Engineer: An asparagine ends the target chain, and both antibody chains reach it. The target is the DNA-binding protein Fis from Buchnera aphidicola: MSEESMDTGFLVINTKDKQDKTVKKPLRILIKKSLENYFLHLDKSQCVSNLYQLVLSELEQPLLDIIMQHTRGNQTRAASIMGINRSTLRKKLKRYGMN

The starting Fv is: VH: QVQLVQSGAEVKKPGASVKVSCKASGYTSTDVYMHWVRQAPGQGLEWMGYIYIGDGDTKYAQNFQDRVTMTRDTSISTAYMELSRLRSDDTAVYYCARNSENSTPGIGMHYWGQGTTVTVSS VL: DIVMSQSPSSLSASVGDRVTITCKSSQSNSYGLFSSKRLAWYQQKPGKSPKLLIYWVDLRASGVPDRFSGSGSGTDFTLTISSLQPEDFATYYCQQGSYTSTFGQGTKLEIK

This is the structural model for those sequences.
């Protein structure tokens, strides 16, 4: 059994298979699959811009949602858990309408 | 302890503007949100918007967006709400209310001013 | 916009009764689970400013007696007074705090 498969970073629980078994994949794999699918379905005339912010917002919104719930809206505790300063947290919350 | 003291009652004619002040005293911080809430006679509470005291950033309720301006002067710990183009149905008690320190504005309004009666009549 | 609907609009009760007031949100403009937890209850007596009772759905504000409790999830929320006291006759408002803020229309609680 490969030791490398046990150290795969942030794991997520996928939906159950037909036999009702949980399958776990690294989050980075699901993000990669989603991006591959995004590029496959682009309109050929469409110019892709701001992709970094598009992808980052998909991660930040659920992260902020969960952390703010955990701290019951306490910005000081939320910023500490995220490892960012409070002004940065307020800016992110405002960006997503969560202020 | 935090206290919010509002300016006195106002009588205005339709078409005028009113500016209500709300002075915070006690142990105050600029990392707070000041809300404005009004209540027409015999009616319920109506949220008008808030201002973040730290940087002056505002959010207004949609039906007030084009008539309300909220400001603050941190040097005197005072917030202001100005409502323009007054109509008779703007007759109400106007409250300032503040969240607790360090919290987002939508958690709850822990401190309330005494209210300012604004009467708009011909 | 999110509309908050309270039920009942008024009720009469006696000292010692258990009272339940409900509040429903329309769910338009929900911004995730954090936003749905931003629900508060206020008490207001005639001629007085509102007073925060409950925030974060079910947390009592400082100094609020433990006979007041909040519950609920999703779009349905409840304020319960387990044993009504003479000082509890007032009007009660719910408030949601996601994106913008909205109050329910109020519930007037009168002595029977």
């Amino acid at each position: 059994m490969s030791e490398e498969s046990m150290d795969t970073g942030f794991l997520v629980i996928n939906t159950k298979d037909k036999q009702d078994k949980t399958v776990k994949k690294p989050l980075r794999i699901l993000i990669k699959k989603s991006l591959e699918n995004y590029f496959l379905h682009l309109d050929k005339s469409q110019c892709v811009s701001n992709l970094y912010q598009l992808v980052l917002s998909e991660l930040e919104q659920p992260l902020l949602d969960i952390i703010m719930q955990h701290t019951r809206g306490n910005q000081t505790r939320a910023a500490s858990i995220m490892g960012i300063n409070r002004s940065t947290l307020r800016k992110k919350l405002k960006r997503y309408g969560m202020n | 302890q935090v206290q919010l003291v509002q300016s006195g009652a106002e009588v205005k004619k339709p078409g005028a503007s009113v500016k209500v002040s709300c002075k915070a005293s006690g142990y105050t911080s600029t990392d707070v949100y000041m809300h404005w809430v009004r209540q027409a006679p015999g009616q319920g509470l109506e949220w008008m918007g808030y201002i973040y005291i730290g940087d002056g950033d505002t959010k207004y309720a949609q039906n007030f967006q084009d008539r309300v301006t909220m400001t603050r002067d941190t040097s005197i710990s005072t917030a202001y709400m100005e409502l323009s183009r007054l109509r008779s149905d703007d007759t109400a008690v106007y409250y300032c209310a503040r969240n607790s320190e360090n919290s987002t504005p939508g958690i709850g309004m822990h401190y309330w001013g005494q209210g300012t009666t604004v009467t708009v009549s011909s | 916009d999110i509309v908050m609907s309270q039920s009942p609009s008024s009720l009469s009760a006696s000292v010692g009764d258990r009272v339940t007031i409900t509040c429903k949100s329309s769910q338009s403009n929900s911004y995730g689970l954090f936003s749905s937890k931003r629900l508060a209850w206020y008490q207001q007596k005639p001629g007085k400013s509102p007073k925060l009772l409950i925030y974060w759905v079910d947390l009592r504000a400082s100094g609020v007696p433990d006979r007041f409790s909040g519950s609920g999830s999703g779009t349905d929320f409840t304020l319960t007074i387990s044993s009504l006291q003479p000082e509890d006759f007032a009007t009660y408002y719910c408030q949601q705090g996601s994106y913008t803020s909205t109050f329910g229309q109020g519930t007037k609680l009168e002595i029977k």

Analyst: Every structure and binding outcome here is a computed prediction, not a measurement. HC and LC mark the antibody's heavy and light chains, each numbered sequentially; unprefixed residues belong to Fis.

Engineer: HC Asn102 hydrogen-bonds to Gln75, Thr76 and Arg86, and LC Leu33 contacts Asp65 and Gln69. What about HC Asn102 to Gly with LC Leu33 to Phe?

Analyst: That probably scores below the start, which remains the template, our best design so far. Phenylalanine keeps leucine's contacts, but glycine retains only the backbone bond to Gln75, a possible cost.

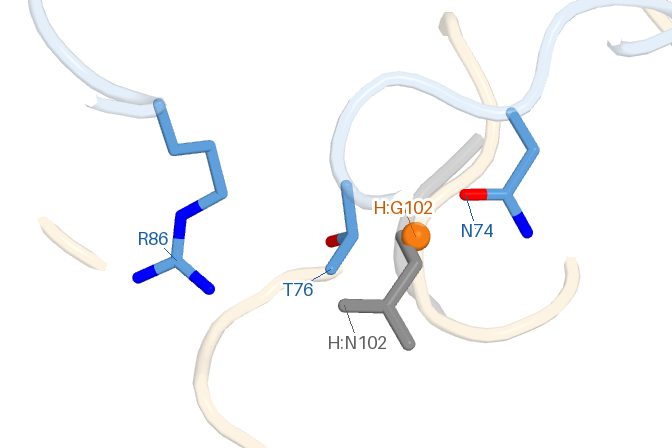
HC Asn102 to Gly, old side chain gray and new residue orange, with Fis Thr76 and Arg86 in blue. Each close-up shows one of several predicted models, with close polar atoms joined by dashes; only those that persist from model to model count as bonds in the text.

Engineer: HC Asp31 forms a salt bridge with Arg86, and LC Trp56 lies against Gln69 and Arg72. Suppose both become Gln?

Analyst: Predicted affinity decreases sharply, and no reliable binding arrangement emerges. Losing the charge, the broad ring or both could be responsible.

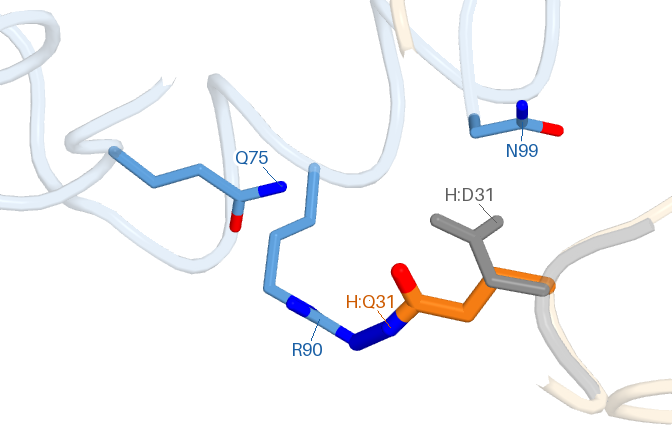
HC Asp31 to Gln with Gln75, Arg90 and Asn99, the old binder overlaid on the new pose.

Engineer: And LC Leu33 to Lys with LC Phe34 to Tyr? Both backbones bond to Asp65; leucine touches Gln69, and the ring meets Asp65, Met68, Gly73 and Met98.

Analyst: A slight predicted gain makes this the template. Lysine preserves leucine's contacts. Tyrosine leaves Gly73 but bonds to Met98's backbone, plausibly through its added hydroxyl.

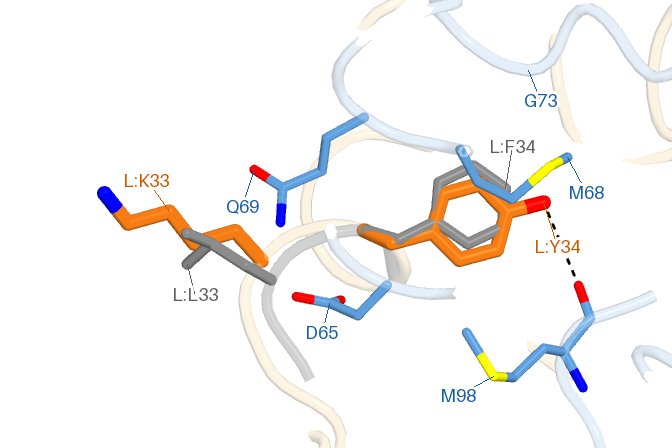
LC Leu33 to Lys and LC Phe34 to Tyr near Asp65, Gln69 and Met98.

Engineer: HC Asn102 now bonds to Gln75 and Thr76, while LC Tyr31 rests on Gln61. What if each becomes Gly?

Analyst: The design scores level with the template, which stays. LC Gly31 only grazes Asp65, but HC Gly102 pairs its backbone with both Gln75 and Thr76, perhaps compensating for the missing amide.

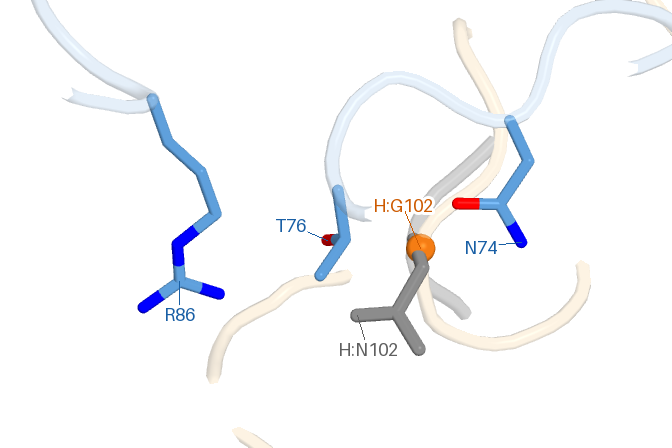
HC Asn102 to Gly beside Asn74, Thr76 and Arg86.

Engineer: What of LC Lys33 to Leu and LC Tyr34 to Arg? Together the old residues cover Asp65, Met68, Gln69 and Met98.

Analyst: A predicted loss, with the antibody's placement uncertain. Leucine was tolerated in the start, so suspicion falls on arginine, whose charge may suit the methionines poorly.

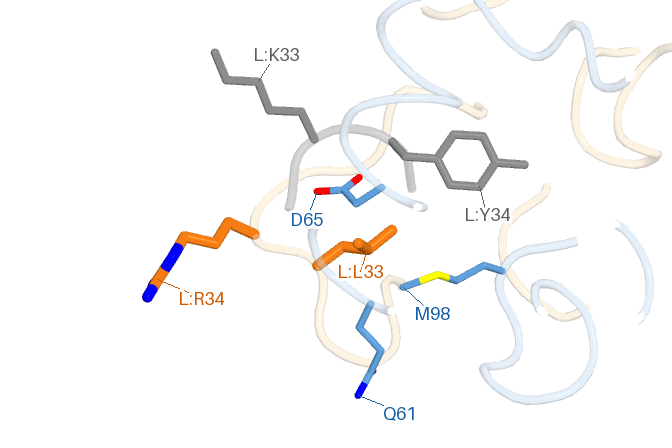
LC Lys33 to Leu and LC Tyr34 to Arg with Asp65 and Met98, the old binder overlaid on the new pose.

Engineer: Consider HC Asp31 to Ser, at the Arg86 salt bridge, with LC Leu59 to Tyr, where leucine skims Arg72.

Analyst: Predicted affinity hardly moves, so neither is kept. Serine scarcely reaches Arg86, while tyrosine settles against Arg72. That packing and a bond from HC Asn102 to Arg86 may offset the lost bridge.

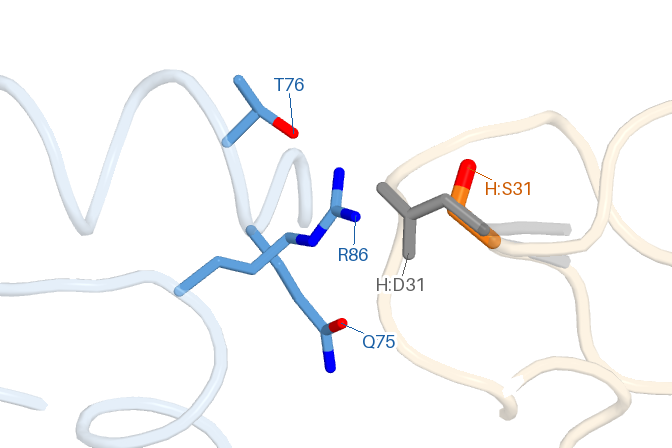
HC Asp31 to Ser near Thr76 and Arg86.

Engineer: How about changing that bridging HC Asp31 to Glu, plus HC Ile107 to Gln? The isoleucine just brushes Arg72.

Analyst: It scores about even, and the template stands. Glutamate keeps the bridge, and glutamine bonds to the Arg72 and Gly73 backbones. Those bonds may merely repay the cost of shedding water.

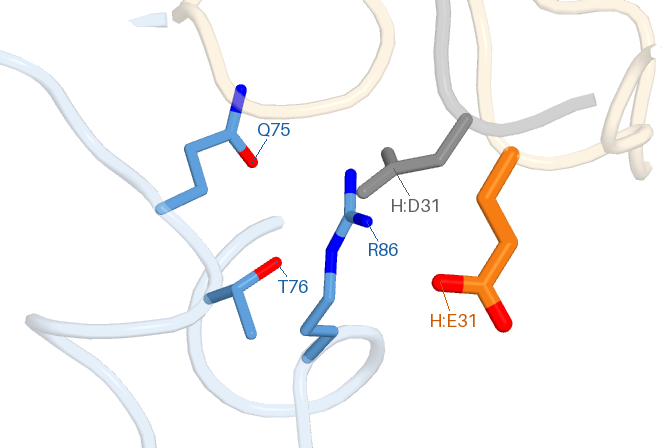
HC Asp31 to Glu near Gln75 and Arg86.

Engineer: HC Ser103 bonds through its backbone to Gln75; HC Thr104 pairs with Gly73's backbone and touches Gln75. What about HC Ser103 to Leu and HC Thr104 to Ala?

Analyst: Predicted affinity increases, and both enter the template. Leucine lies against Asn74, while alanine keeps the Gly73 bond and Gln75 contact. Extra buried surface may explain it, though LC Tyr34 loses Met98 and neither substitution is tested alone.

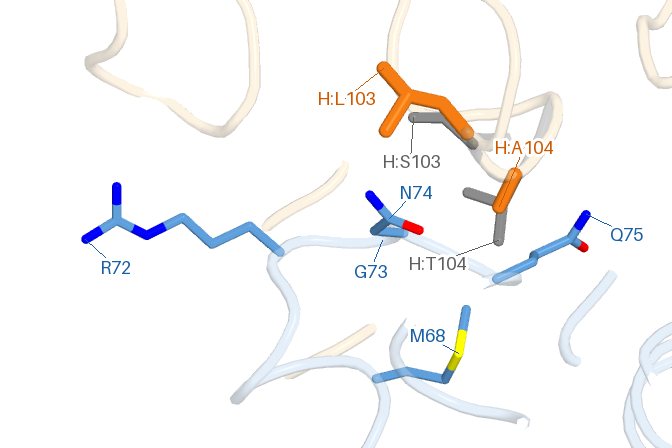
HC Ser103 to Leu and HC Thr104 to Ala along Gly73, Asn74 and Gln75.

Engineer: HC Asp31 now bridges Arg86 and Arg90, and HC Asn102 bonds to Gln75 and Thr76. What follows from HC Asp31 to Gln with HC Asn102 to Thr?

Analyst: It scores below the template. Glutamine hydrogen-bonds to Arg86 without either salt bridge, and threonine touches Thr76 without bonding to it. Weakening both polar anchors together is a likely cause.

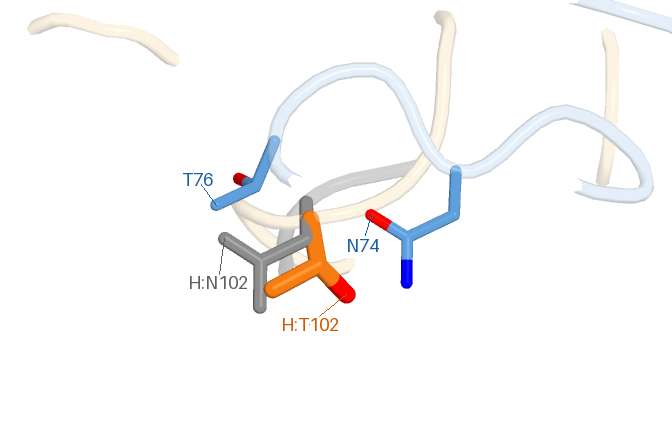
HC Asn102 to Thr beside Asn74 and Thr76.

Engineer: And HC Ala104 to Leu with LC Lys33 to Tyr? Alanine meets Gly73 and Gln75, and lysine's backbone bonds to Asp65.

Analyst: A large predicted loss. Leucine additionally reaches Met68; tyrosine leans on Gln61 and Asp65 but lacks the backbone bond. Crowding is possible, though the contacts don't explain so steep a drop.

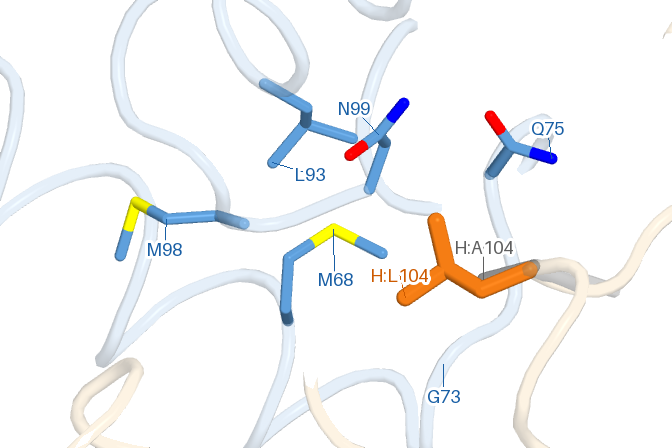
HC Ala104 to Leu among Met68, Gly73 and Gln75.

Engineer: HC Lys59 bonds to Asn99, and LC Leu59 hardly reaches Arg72. Suppose HC Lys59 to Gln and LC Leu59 to Trp?

Analyst: The prediction is essentially unchanged, as is the template. Glutamine keeps the Asn99 bond, suggesting the charge is dispensable. Tryptophan covers Arg72 with no evident benefit, like tyrosine earlier.

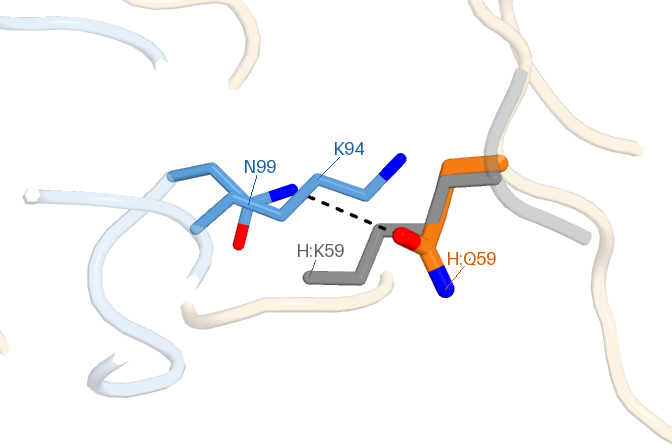
HC Lys59 to Gln near Lys94 and Asn99.

Engineer: What about HC Pro105 to Gly with LC Arg38 to Leu? Proline rests on Asn99, and arginine bonds to the Met98 and Asn99 backbones.

Analyst: Predicted affinity decreases. Glycine makes only glancing contact with Asn99, and leucine has no lasting partner. The hold on Fis's tail probably loosens, and glycine may also make the loop floppier.

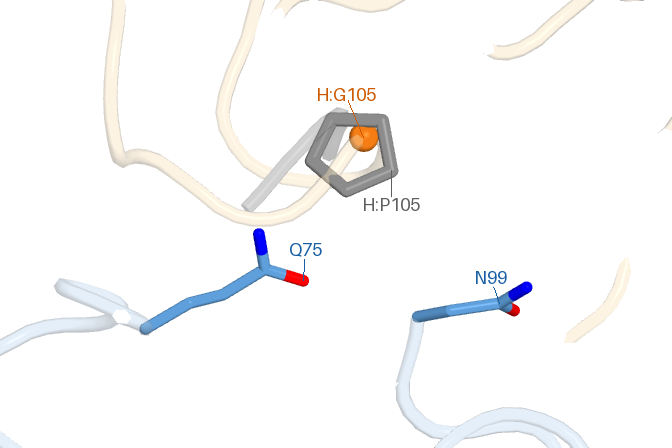
HC Pro105 to Gly near Gln75 and Asn99.

Engineer: LC Gly32 grazes Asp65, and LC Ser35 has no stable contact. How do LC Gly32 to Phe and LC Ser35 to Asn fare?

Analyst: The design scores above the template and replaces it. Phenylalanine spreads over Gln61, Asp65 and Met98, while asparagine bonds to Gly97's backbone. Either or both may help by engaging underused surface.

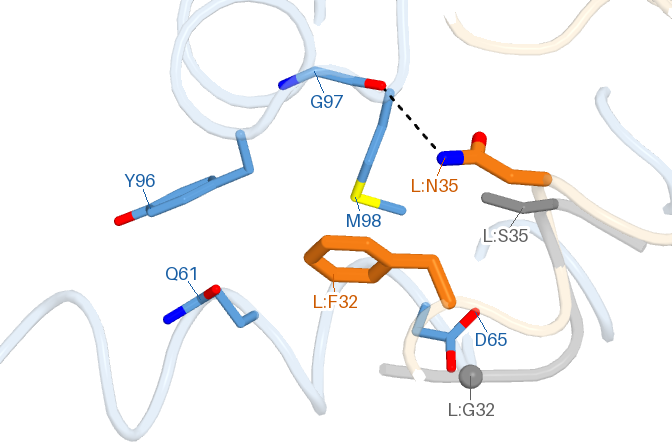
LC Gly32 to Phe and LC Ser35 to Asn with Gln61, Asp65, Gly97 and Met98.

Engineer: LC Tyr31 touches Gln61, and LC Tyr34 contacts Asp65, Met68, Gly73 and Met98. What of LC Tyr31 to Gly with LC Tyr34 to Phe?

Analyst: That brings a predicted loss. Neither new residue holds a steady contact, and nearby bonds to Asp65, Gly97 and Met98 vanish. Both residues were tolerated in earlier designs, so the combination or the altered loop may shift the fit.

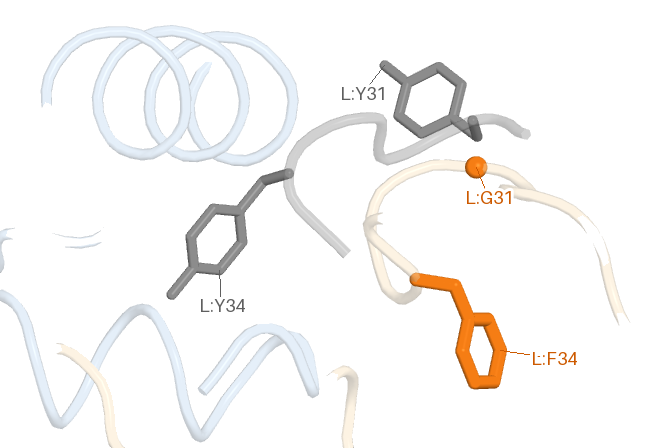
LC Tyr31 to Gly and LC Tyr34 to Phe, the old binder overlaid on the new pose, with no Fis residue near enough to draw.

Engineer: Which design comes out best?

Analyst: The one carrying HC Leu103 and HC Ala104 with LC Phe32, LC Lys33, LC Tyr34 and LC Asn35: VH: QVQLVQSGAEVKKPGASVKVSCKASGYTSTDVYMHWVRQAPGQGLEWMGYIYIGDGDTKYAQNFQDRVTMTRDTSISTAYMELSRLRSDDTAVYYCARNSENLAPGIGMHYWGQGTTVTVSS VL: DIVMSQSPSSLSASVGDRVTITCKSSQSNSYFKYNSKRLAWYQQKPGKSPKLLIYWVDLRASGVPDRFSGSGSGTDFTLTISSLQPEDFATYYCQQGSYTSTFGQGTKLEIK

It scores far above the start, with moderate confidence in its predicted interface.

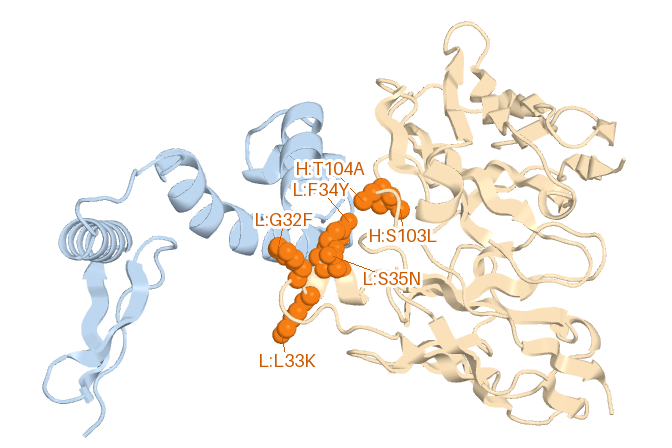
The whole complex, Fis pale blue and antibody pale orange, with substituted side chains as orange spheres.

Engineer: So what does Fis want from a binder?

Analyst: The predictions favor backbone pairing with Gly73 and Gln75, using a small side chain like HC Ala104 beside a hydrophobic one like HC Leu103. They favor aromatic rings, LC Phe32 and LC Tyr34, across Gln61, Met68 and Met98. At the tail, they favor the hydrogen-bond donors LC Asn35 and LC Arg38, with HC Pro105 against Asn99. The best design also retains acidic HC Asp31 at Arg86, polar HC Asn102 at Thr76 and LC Trp56 over Gln69 and Arg72, though the first two tolerate some changes.

Because substitutions come in pairs, blame is tentative. Still, the predictions argue against glutamine replacing HC Asp31, arginine facing the methionines, enlarging HC Ala104 and LC Lys33 together, and stripping the contacts from Fis's tail.